The starting design is an antibody Fv that sits against a largely helical face of YmgD, an uncharacterized protein from Escherichia coli.

Target sequence: QDYNIKNGLPSETYITCAEANEMAKTDSAQVAEIVAVMGNASVASRDLKIEQSPELSAKVVEKLNQVCAKDPQMLLITAIDDTMRAIGKK

Starting design: VH: QVQLQESGPGLVKPSQTLSLTCSFSGFSLDFEFSSIGWIRQPSGKGLEWLAHIYGNDDKLYNPSLKSRLTISKDTSKNQVSLKITSVTAADTAVYFCAHNESFGGYEEYWGQGTLVTVSS VL: DIQMTQSTSSLSASVGDRVTITCRASQSIDGNLNWYQQKPGKAVKLLIYYADRLQSGVPSRFSGSGSGTDYTLTISSLQQEDFATYFCQQDEDSPRTFGQGTKLEIK

Computed backbone of the complex, before any changes:
Amino acid sequence: QDYNIKNGLPSETYITCAEANEMAKTDSAQVAEIVAVMGNASVASRDLKIEQSPELSAKVVEKLNQVCAKDPQMLLITAIDDTMRAIGKK
Amino acid sequence: QVQLQESGPGLVKPSQTLSLTCSFSGFSLDFEFSSIGWIRQPSGKGLEWLAHIYGNDDKLYNPSLKSRLTISKDTSKNQVSLKITSVTAADTAVYFCAHNESFGGYEEYWGQGTLVTVSS
Amino acid sequence: DIQMTQSTSSLSASVGDRVTITCRASQSIDGNLNWYQQKPGKAVKLLIYYADRLQSGVPSRFSGSGSGTDYTLTISSLQQEDFATYFCQQDEDSPRTFGQGTKLEIK
């Protein structure tokens, strides 16, 4: 079986927390977009109940930072899913 | 190297607005995970978190004080400001700004603090 | 809000002693517990994050442990420069909250 990540999935799918932190230093908008897209996907696919507020984005970033601090080598997508599940009640 | 320096008025009268400035160097506050926060310590007492601001301009406030707090940044001057309205004697404290550029809800670097006294 | 309690406000010890400082959360914080050192006239210094991870540049005589609601900071062989006030802080939930501090004094 020929595995070709570049043809199958965007490379951003496989970045780690540590890699995202480095990317944010030079392209913060791209990382913010990744977080928003993956976070929304987590909410939608799991039917999470998220209380909307002006501070929601900051709470997501704060919790994501906490999750990533535990294991900087975990995939960002996994960390984001863990984050949204922690904030959202299902 | 990372440096933070608080500045403030020293003395403020009750009911006035307290304005504090954190001047920083050695890091950038223009990416999503970078943050500056404000923490205060009344004399002989514990620390109380007030607010923090992220590089993407997201803000988070202590709910017990939120109605009186405003945090903002001016990245062209490498400064973060905190305003506390309607001050009372209970707002007398040493005020610290602090920074985290790593993951986590802890503060890696702290300023030396600035004393603000609220007195008639 | 999650309340953090350091039951001992002051602790006396001698150079060379093994010292433990405790911190209890009002609910489980899943290891989201940080330790700071404060000396008069000096910037506050982060020692330990996520309960047991040593911050860069902090001497290895400092260590942290605990889970759930109960956490400890240990100094394995106390040095002259370690006399200070130590605070725990949780970041499991907003607002971030601190213990009231434990002052470590010369016996």

Numbering is sequential along each chain. Binder residues are marked VH or VL, and unmarked residues belong to the target. VH Phe31, VH Phe33 and VH Phe103 cover a patch that includes Cys17, Asn21, Ala24, Leu64 and Cys68, while CDR-H2 lies along the stretch from Glu55 to Val61. Salt bridges join VH Lys66 to Glu55, VL Asp30 to Lys70, VL Glu92 to Lys63 and VL Arg96 to Glu62. All structures and outcomes here come from computation, with nothing measured in an assay.

The first candidate is VL R53I, in CDR-L2, where the arginine rests on Lys70 and hydrogen-bonds to the backbone of Ala69 and Lys70. Computed binding goes down. The complex cannot be placed reliably, so no new contacts explain the loss, although the beta-branched shape of isoleucine may fit this loop poorly.

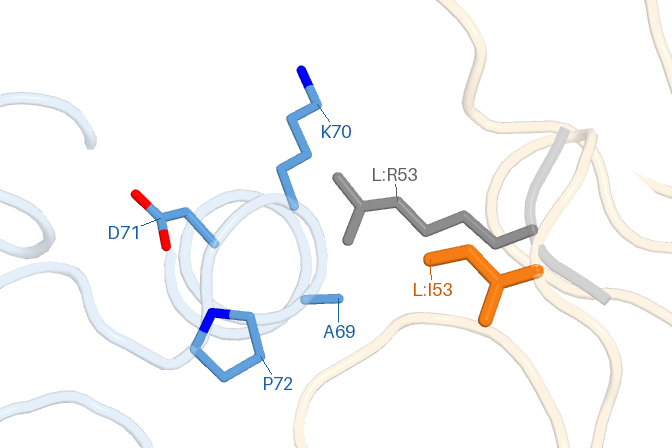
VL R53I beside target Ala69, Lys70, Asp71 and Pro72, with the old side chain gray, the new one orange and target residues blue. Each close-up shows one of several predicted models, with close polar atoms joined by dashes; the text goes by what most predictions agree on, which may be fewer bonds.

Next comes VH F33M + E101Y + F103T. In CDR-H1, VH Phe33 contacts Asn21, Ala24, Val31 and Leu64. In CDR-H3, VH Glu101 grazes Asn21, and VH Phe103 covers Cys17, Asn21, Asn65, Cys68 and Ala69. The modelled interface deteriorates, and no dependable arrangement emerges. Removing two well-packed rings is a plausible cause, but the mutations cannot be judged separately.

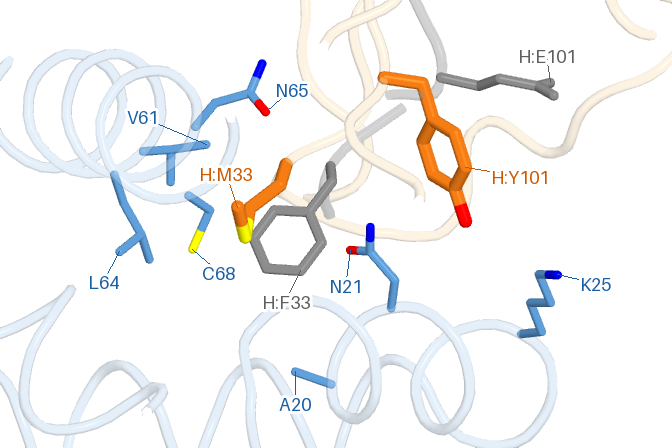
VH F33M and E101Y with target Ala20, Asn21, Lys25, Val61, Leu64, Asn65 and Cys68.

VH H52K replaces a CDR-H2 histidine that has no consistent contact with the target. Predicted affinity is essentially unchanged, and the histidine stays. The lysine forms a salt bridge with Glu62, but VH Phe33 leaves Asn21 and VH Phe103 leaves Ala69, which may cancel the benefit.

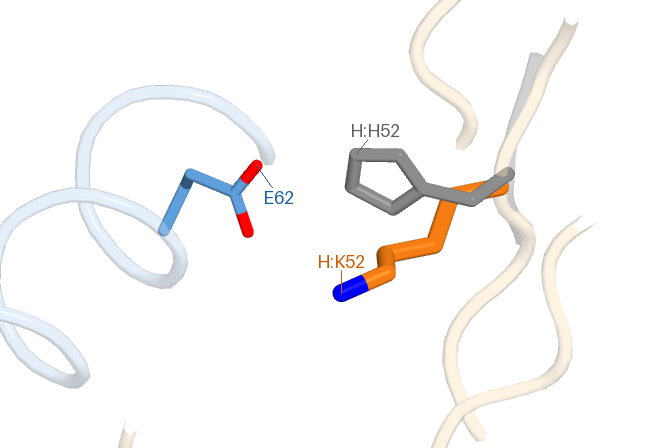
VH H52K and target Glu62.

In the same loop, VH D58W changes an aspartate that hydrogen-bonds to Ser57 and lies against Ser57 and Ala58. The result is a predicted loss. The binding geometry becomes uncertain, so crowding of the helix by the bulky indole is only a possible explanation.

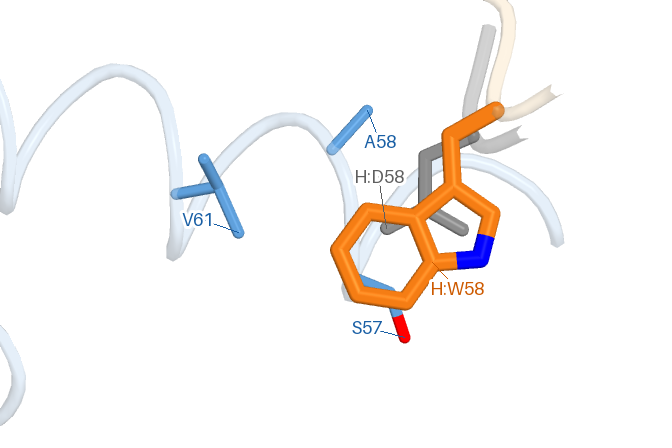
VH D58W near target Ser57, Ala58 and Val61.

Another candidate combines VH D30N + VH E32L + VL R96Y. VH Asp30 only brushes Ser28. VH Glu32 lies against Ala32 and Val61, with hydrogen bonds to Ser28 and the Ala32 backbone, and VL Arg96 in CDR-L3 pairs with Glu62. Computed binding goes up, and this becomes the parent sequence. VL Tyr96 packs against Glu62 and hydrogen-bonds to it, VH Leu32 lightly meets Val31, Ala32, Val35 and Val61, and VH Asn30 remains peripheral. CDR-L3 also gains backbone hydrogen bonds to Glu62 and Gln66. Leucine probably suits those nonpolar neighbours better than a carboxylate does, though no single mutation can be credited.

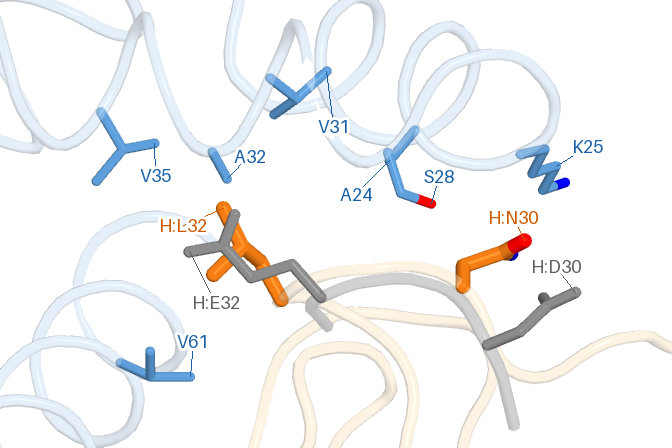
VH E32L and D30N with target Ala24, Lys25, Ser28, Val31, Ala32, Val35 and Val61.

VH D58S shortens the side chain that hydrogen-bonds to Ser57 and touches Ala58. Computed binding holds level, and the mutation is not kept. Serine retains only the Ala58 contact, while VL Glu92 gains a salt bridge with Lys63. The Ser57 bond therefore seems dispensable, at least with a small polar replacement.

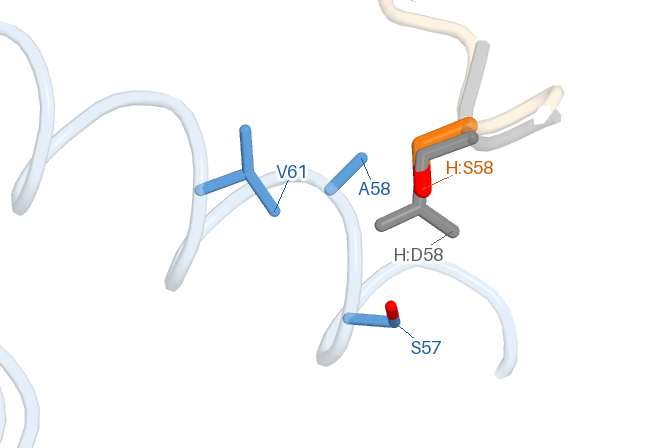
VH D58S beside target Ser57, Ala58 and Val61.

VH F31L + VH F103I + VL N32E alters the ring on Ala24, the ring spanning Cys17, Asn21, Asn65, Cys68 and Ala69, and a CDR-L1 asparagine just within reach of Lys70. Predicted affinity falls. VH Leu31 contacts Ala24 and Lys25, and VH Ile103 picks up Ala18 but gives up Asn65 and Ala69. VL Glu32 forms a salt bridge with Lys70 as VL Asp30 loses its own. Trading one ion pair for another may do too little to offset the shorter reach of isoleucine.

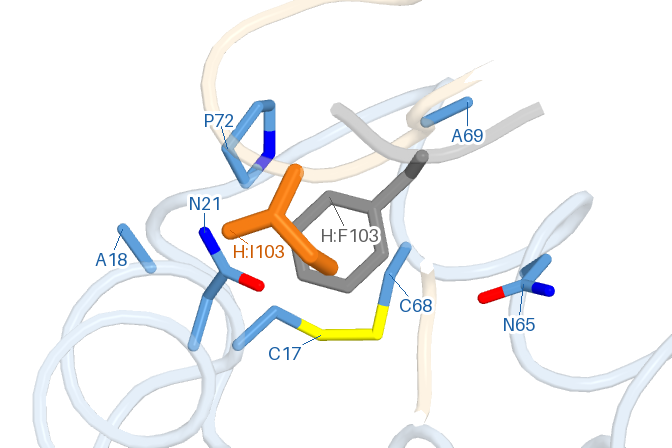
VH F103I among target Cys17, Ala18, Asn21, Asn65, Cys68, Ala69 and Pro72.

With VH N30Y, a ring replaces an asparagine that skims Lys25 and Ser28. The prediction hardly moves, so the asparagine remains. Tyrosine hydrogen-bonds to Asn21 and lies across Asn21, Ala24 and Lys25, but VH Phe33 loses Leu64 and VH Phe103 loses Asn21 and Asn65. The added packing appears to come at the expense of existing contacts.

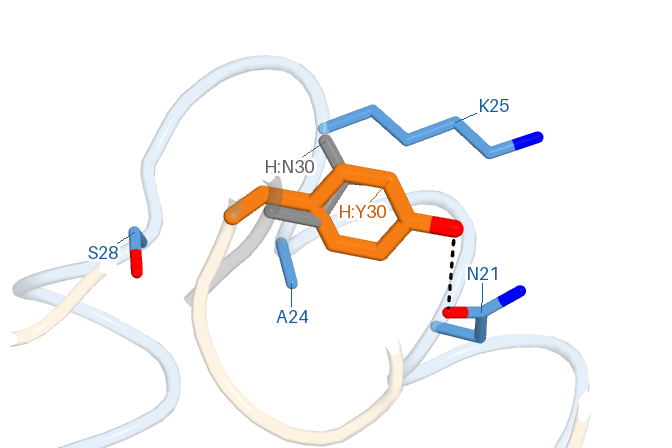
VH N30Y with target Asn21, Ala24, Lys25 and Ser28.

VH Y54L changes the CDR-H2 tyrosine resting on Val61. The modelled interface improves, and the mutation joins the parent sequence. Leucine contacts both Val61 and Glu62, VH Leu32 settles onto Ala32 and Val61, and VH Phe33 regains Ala24. A close approach between the like charges of VL Asp93 and target Glu62 also disappears. The smaller hydrophobic side chain may let neighbouring loops seat more snugly.

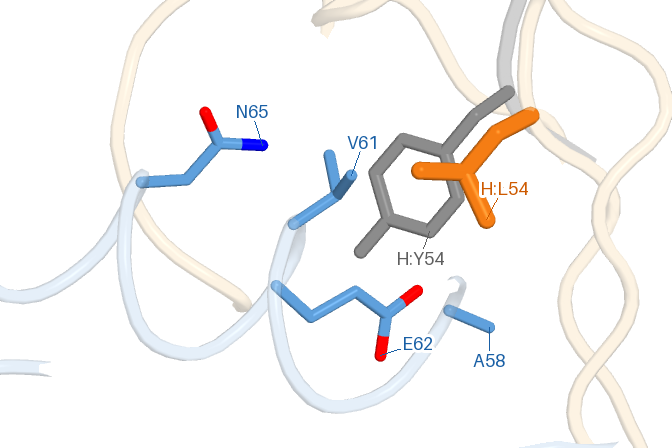
VH Y54L beside target Ala58, Val61, Glu62 and Asn65.

VH D58A removes the carboxylate from the residue contacting Ser57 and Ala58. Computed binding probably goes down, and the aspartate is retained. Alanine touches only Ala58, and the backbone hydrogen bond from VH Tyr61 to Glu55 is lost. If the decline is real, this position may prefer some polarity, which serine supplies and alanine lacks.

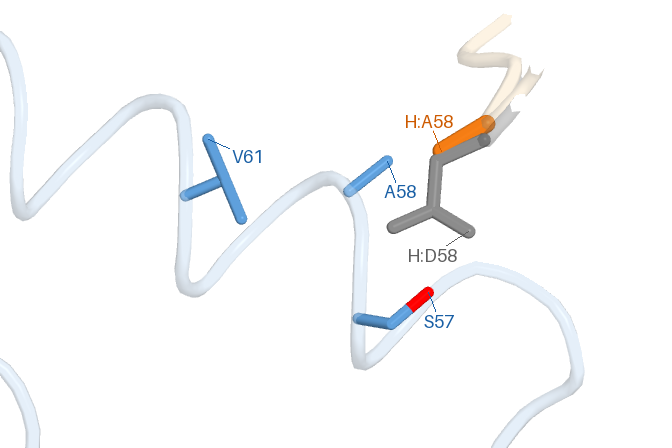
VH D58A with target Ser57, Ala58 and Val61.

VL R53L replaces the arginine that still lies on Lys70 and hydrogen-bonds to the Ala69 and Lys70 backbone. Predicted affinity rises sharply, making this the parent sequence. Leucine itself makes no lasting target contact. The gains appear in CDR-H3, where VH Ser102 hydrogen-bonds to Asn21, the VH Phe103 backbone bonds to Asn65, and VH Tyr106 meets Glu62. Releasing the arginine's hold may allow the Fv to settle differently. That alone cannot be the explanation, since isoleucine here gives a predicted loss; side-chain shape or the mutations acquired in between could account for the difference.

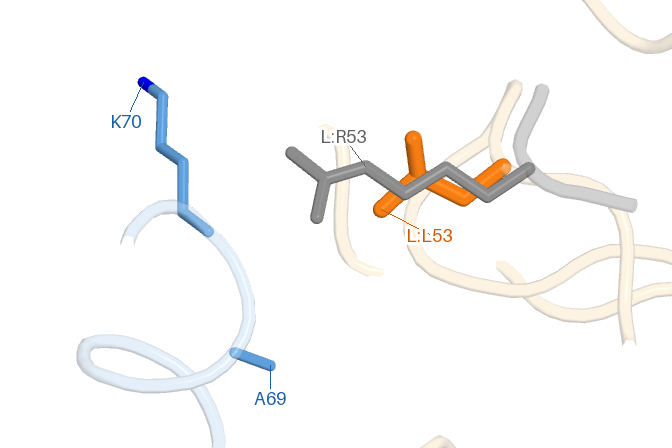
VL R53L with target Ala69 and Lys70.

VH F31W enlarges the ring lying on Ala24 and Lys25. There is no appreciable change in computed binding, and phenylalanine stays. Tryptophan contacts the same residues, suggesting that its extra surface finds little more to cover.

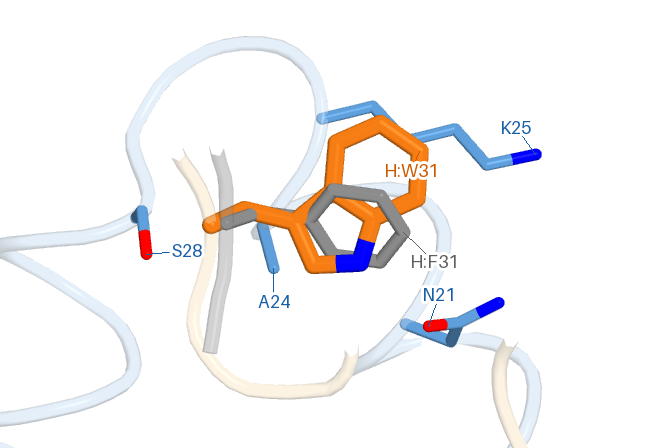
VH F31W near target Asn21, Ala24, Lys25 and Ser28.

The next candidate is VH F31Q + VH F33T + VL D91Q. Beforehand, VH Phe31 covers Ala24 and Lys25, VH Phe33 contacts Asn21, Val61 and Leu64, and VL Asp91 makes a backbone hydrogen bond to Gln66. The modelled interface deteriorates. Both glutamines preserve their predecessors' contacts, whereas VH Thr33 hydrogen-bonds to Asn21 and no longer reaches Val61 or Leu64. Lost nonpolar packing is the likeliest cause, although that mutation is not tested alone.

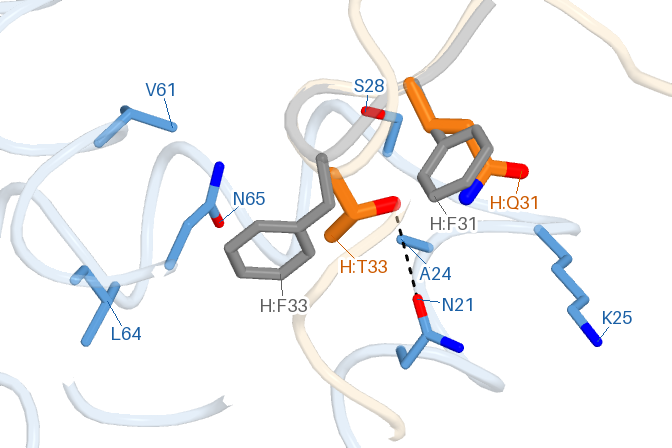
VH F31Q and F33T with target Asn21, Ala24, Lys25, Ser28, Val61, Leu64 and Asn65.

VH D58K reverses the charge of the residue against Ser57 and Ala58. Predicted affinity falls. Lysine keeps Ala58 but not Ser57, and the bond between VH Ser102 and Asn21 disappears. Because serine also gives up Ser57 without a penalty, length or positive charge is more likely the problem.

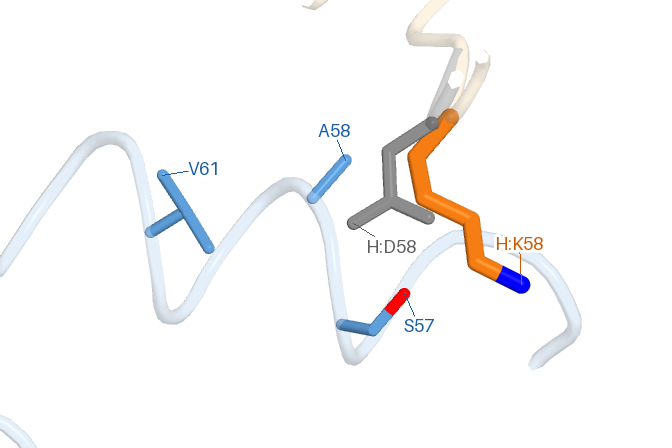
VH D58K beside target Ser57, Ala58 and Val61.

VH F31L + Y61R + F103M spans all three heavy-chain loops. VH Phe31 lies on Ala24 and Lys25, the VH Tyr61 backbone bonds to Glu55, and VH Phe103 bridges from Cys17 and Asn21 to Asn65, Cys68 and Ala69. Together the mutations give a predicted loss. VH Leu31 keeps only Lys25, VH Arg61 scarcely reaches Glu55, and VH Met103 lacks the Asn65 and Ala69 contacts. The salt bridge from VH Lys66 to Glu55 also breaks, so the cost may be spread over several sites.

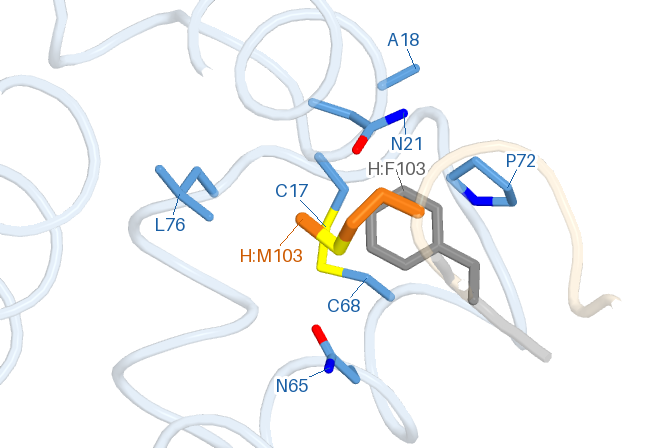
VH F103M among target Cys17, Ala18, Asn21, Asn65, Cys68, Pro72 and Leu76.

VH F33L puts an aliphatic side chain in place of the ring touching Asn21, Val61 and Leu64. Computed binding goes down steeply. Leucine contacts Asn21 and Asn65 but misses Val61 and Leu64. Nearby, VH Phe31 shifts from Lys25 toward Ser28, Val31 and Ala32, and VH Leu32 loses its backbone bond to Ser28. Hydrophobicity alone seems insufficient: the ring's reach and flat shape probably hold CDR-H1 in register.

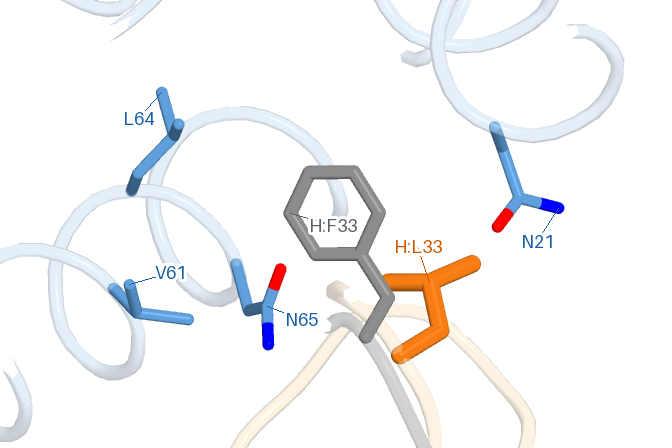
VH F33L with target Asn21, Val61, Leu64 and Asn65.

VH G104T adds a side chain to a CDR-H3 glycine in faint contact with Asn65 and Ala69. Predicted affinity stays about the same, and the mutation is not carried forward. Threonine touches those residues just as lightly, and packing gained by VH Phe33 may balance packing lost in CDR-H2.

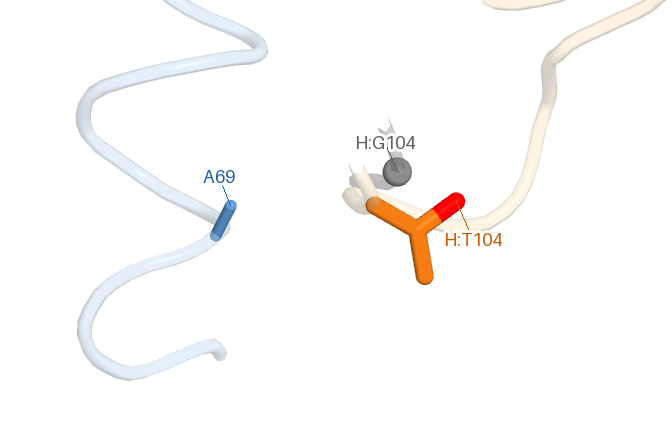
VH G104T and target Ala69.

The best design overall carries VH D30N + E32L + Y54L and VL R53L + R96Y. Its modelled interface is confident, and it shows a large predicted gain over the start.

Final design: VH: QVQLQESGPGLVKPSQTLSLTCSFSGFSLNFLFSSIGWIRQPSGKGLEWLAHILGNDDKLYNPSLKSRLTISKDTSKNQVSLKITSVTAADTAVYFCAHNESFGGYEEYWGQGTLVTVSS VL: DIQMTQSTSSLSASVGDRVTITCRASQSIDGNLNWYQQKPGKAVKLLIYYADLLQSGVPSRFSGSGSGTDYTLTISSLQQEDFATYFCQQDEDSPYTFGQGTKLEIK

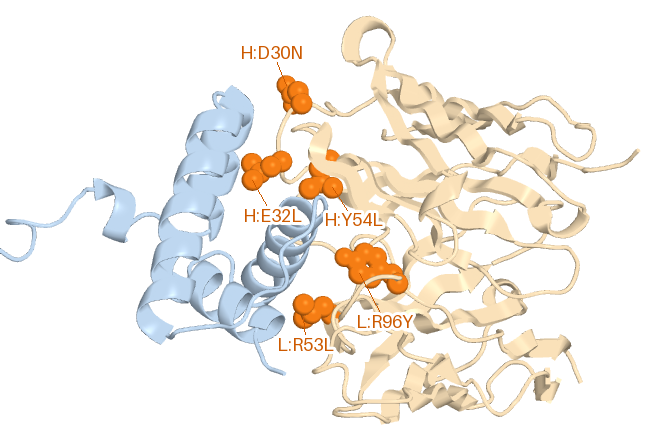
The whole final complex, with the target pale blue, the binder pale orange and side chains that differ from the start as orange spheres.

Against this face of YmgD, the predictions favor aromatic anchors flanked by compact hydrophobic residues. The clearest requirement is VH Phe33, reaching Val61 and Leu64. VH Phe103 across Cys17, Asn65, Cys68 and Ala69 also appears important, though its replacements all come with other mutations. Leucine is favored over tyrosine at VH 54, and VH Leu32 fits the nonpolar patch around Val31, Ala32 and Val61 as part of a combined change. VH 31 accepts either phenylalanine or tryptophan.

Around that core, the favored design meets Glu62 with VL Tyr96, VH His52 and VH Tyr106, hydrogen-bonds to Asn21 and Asn65 through CDR-H3, and keeps salt bridges from VH Lys66 to Glu55 and from VL Glu92 to Lys63. VH 58 does best with a small polar residue, aspartate or serine. In this setting VL 53 favors leucine over arginine, even without a steady target contact. The predictions argue against shrinking the aromatic anchors, placing bulk or positive charge at VH 58, and assuming that isoleucine can stand in for leucine at VL 53. They show no benefit from an added salt bridge or ring that comes with lost packing in the core.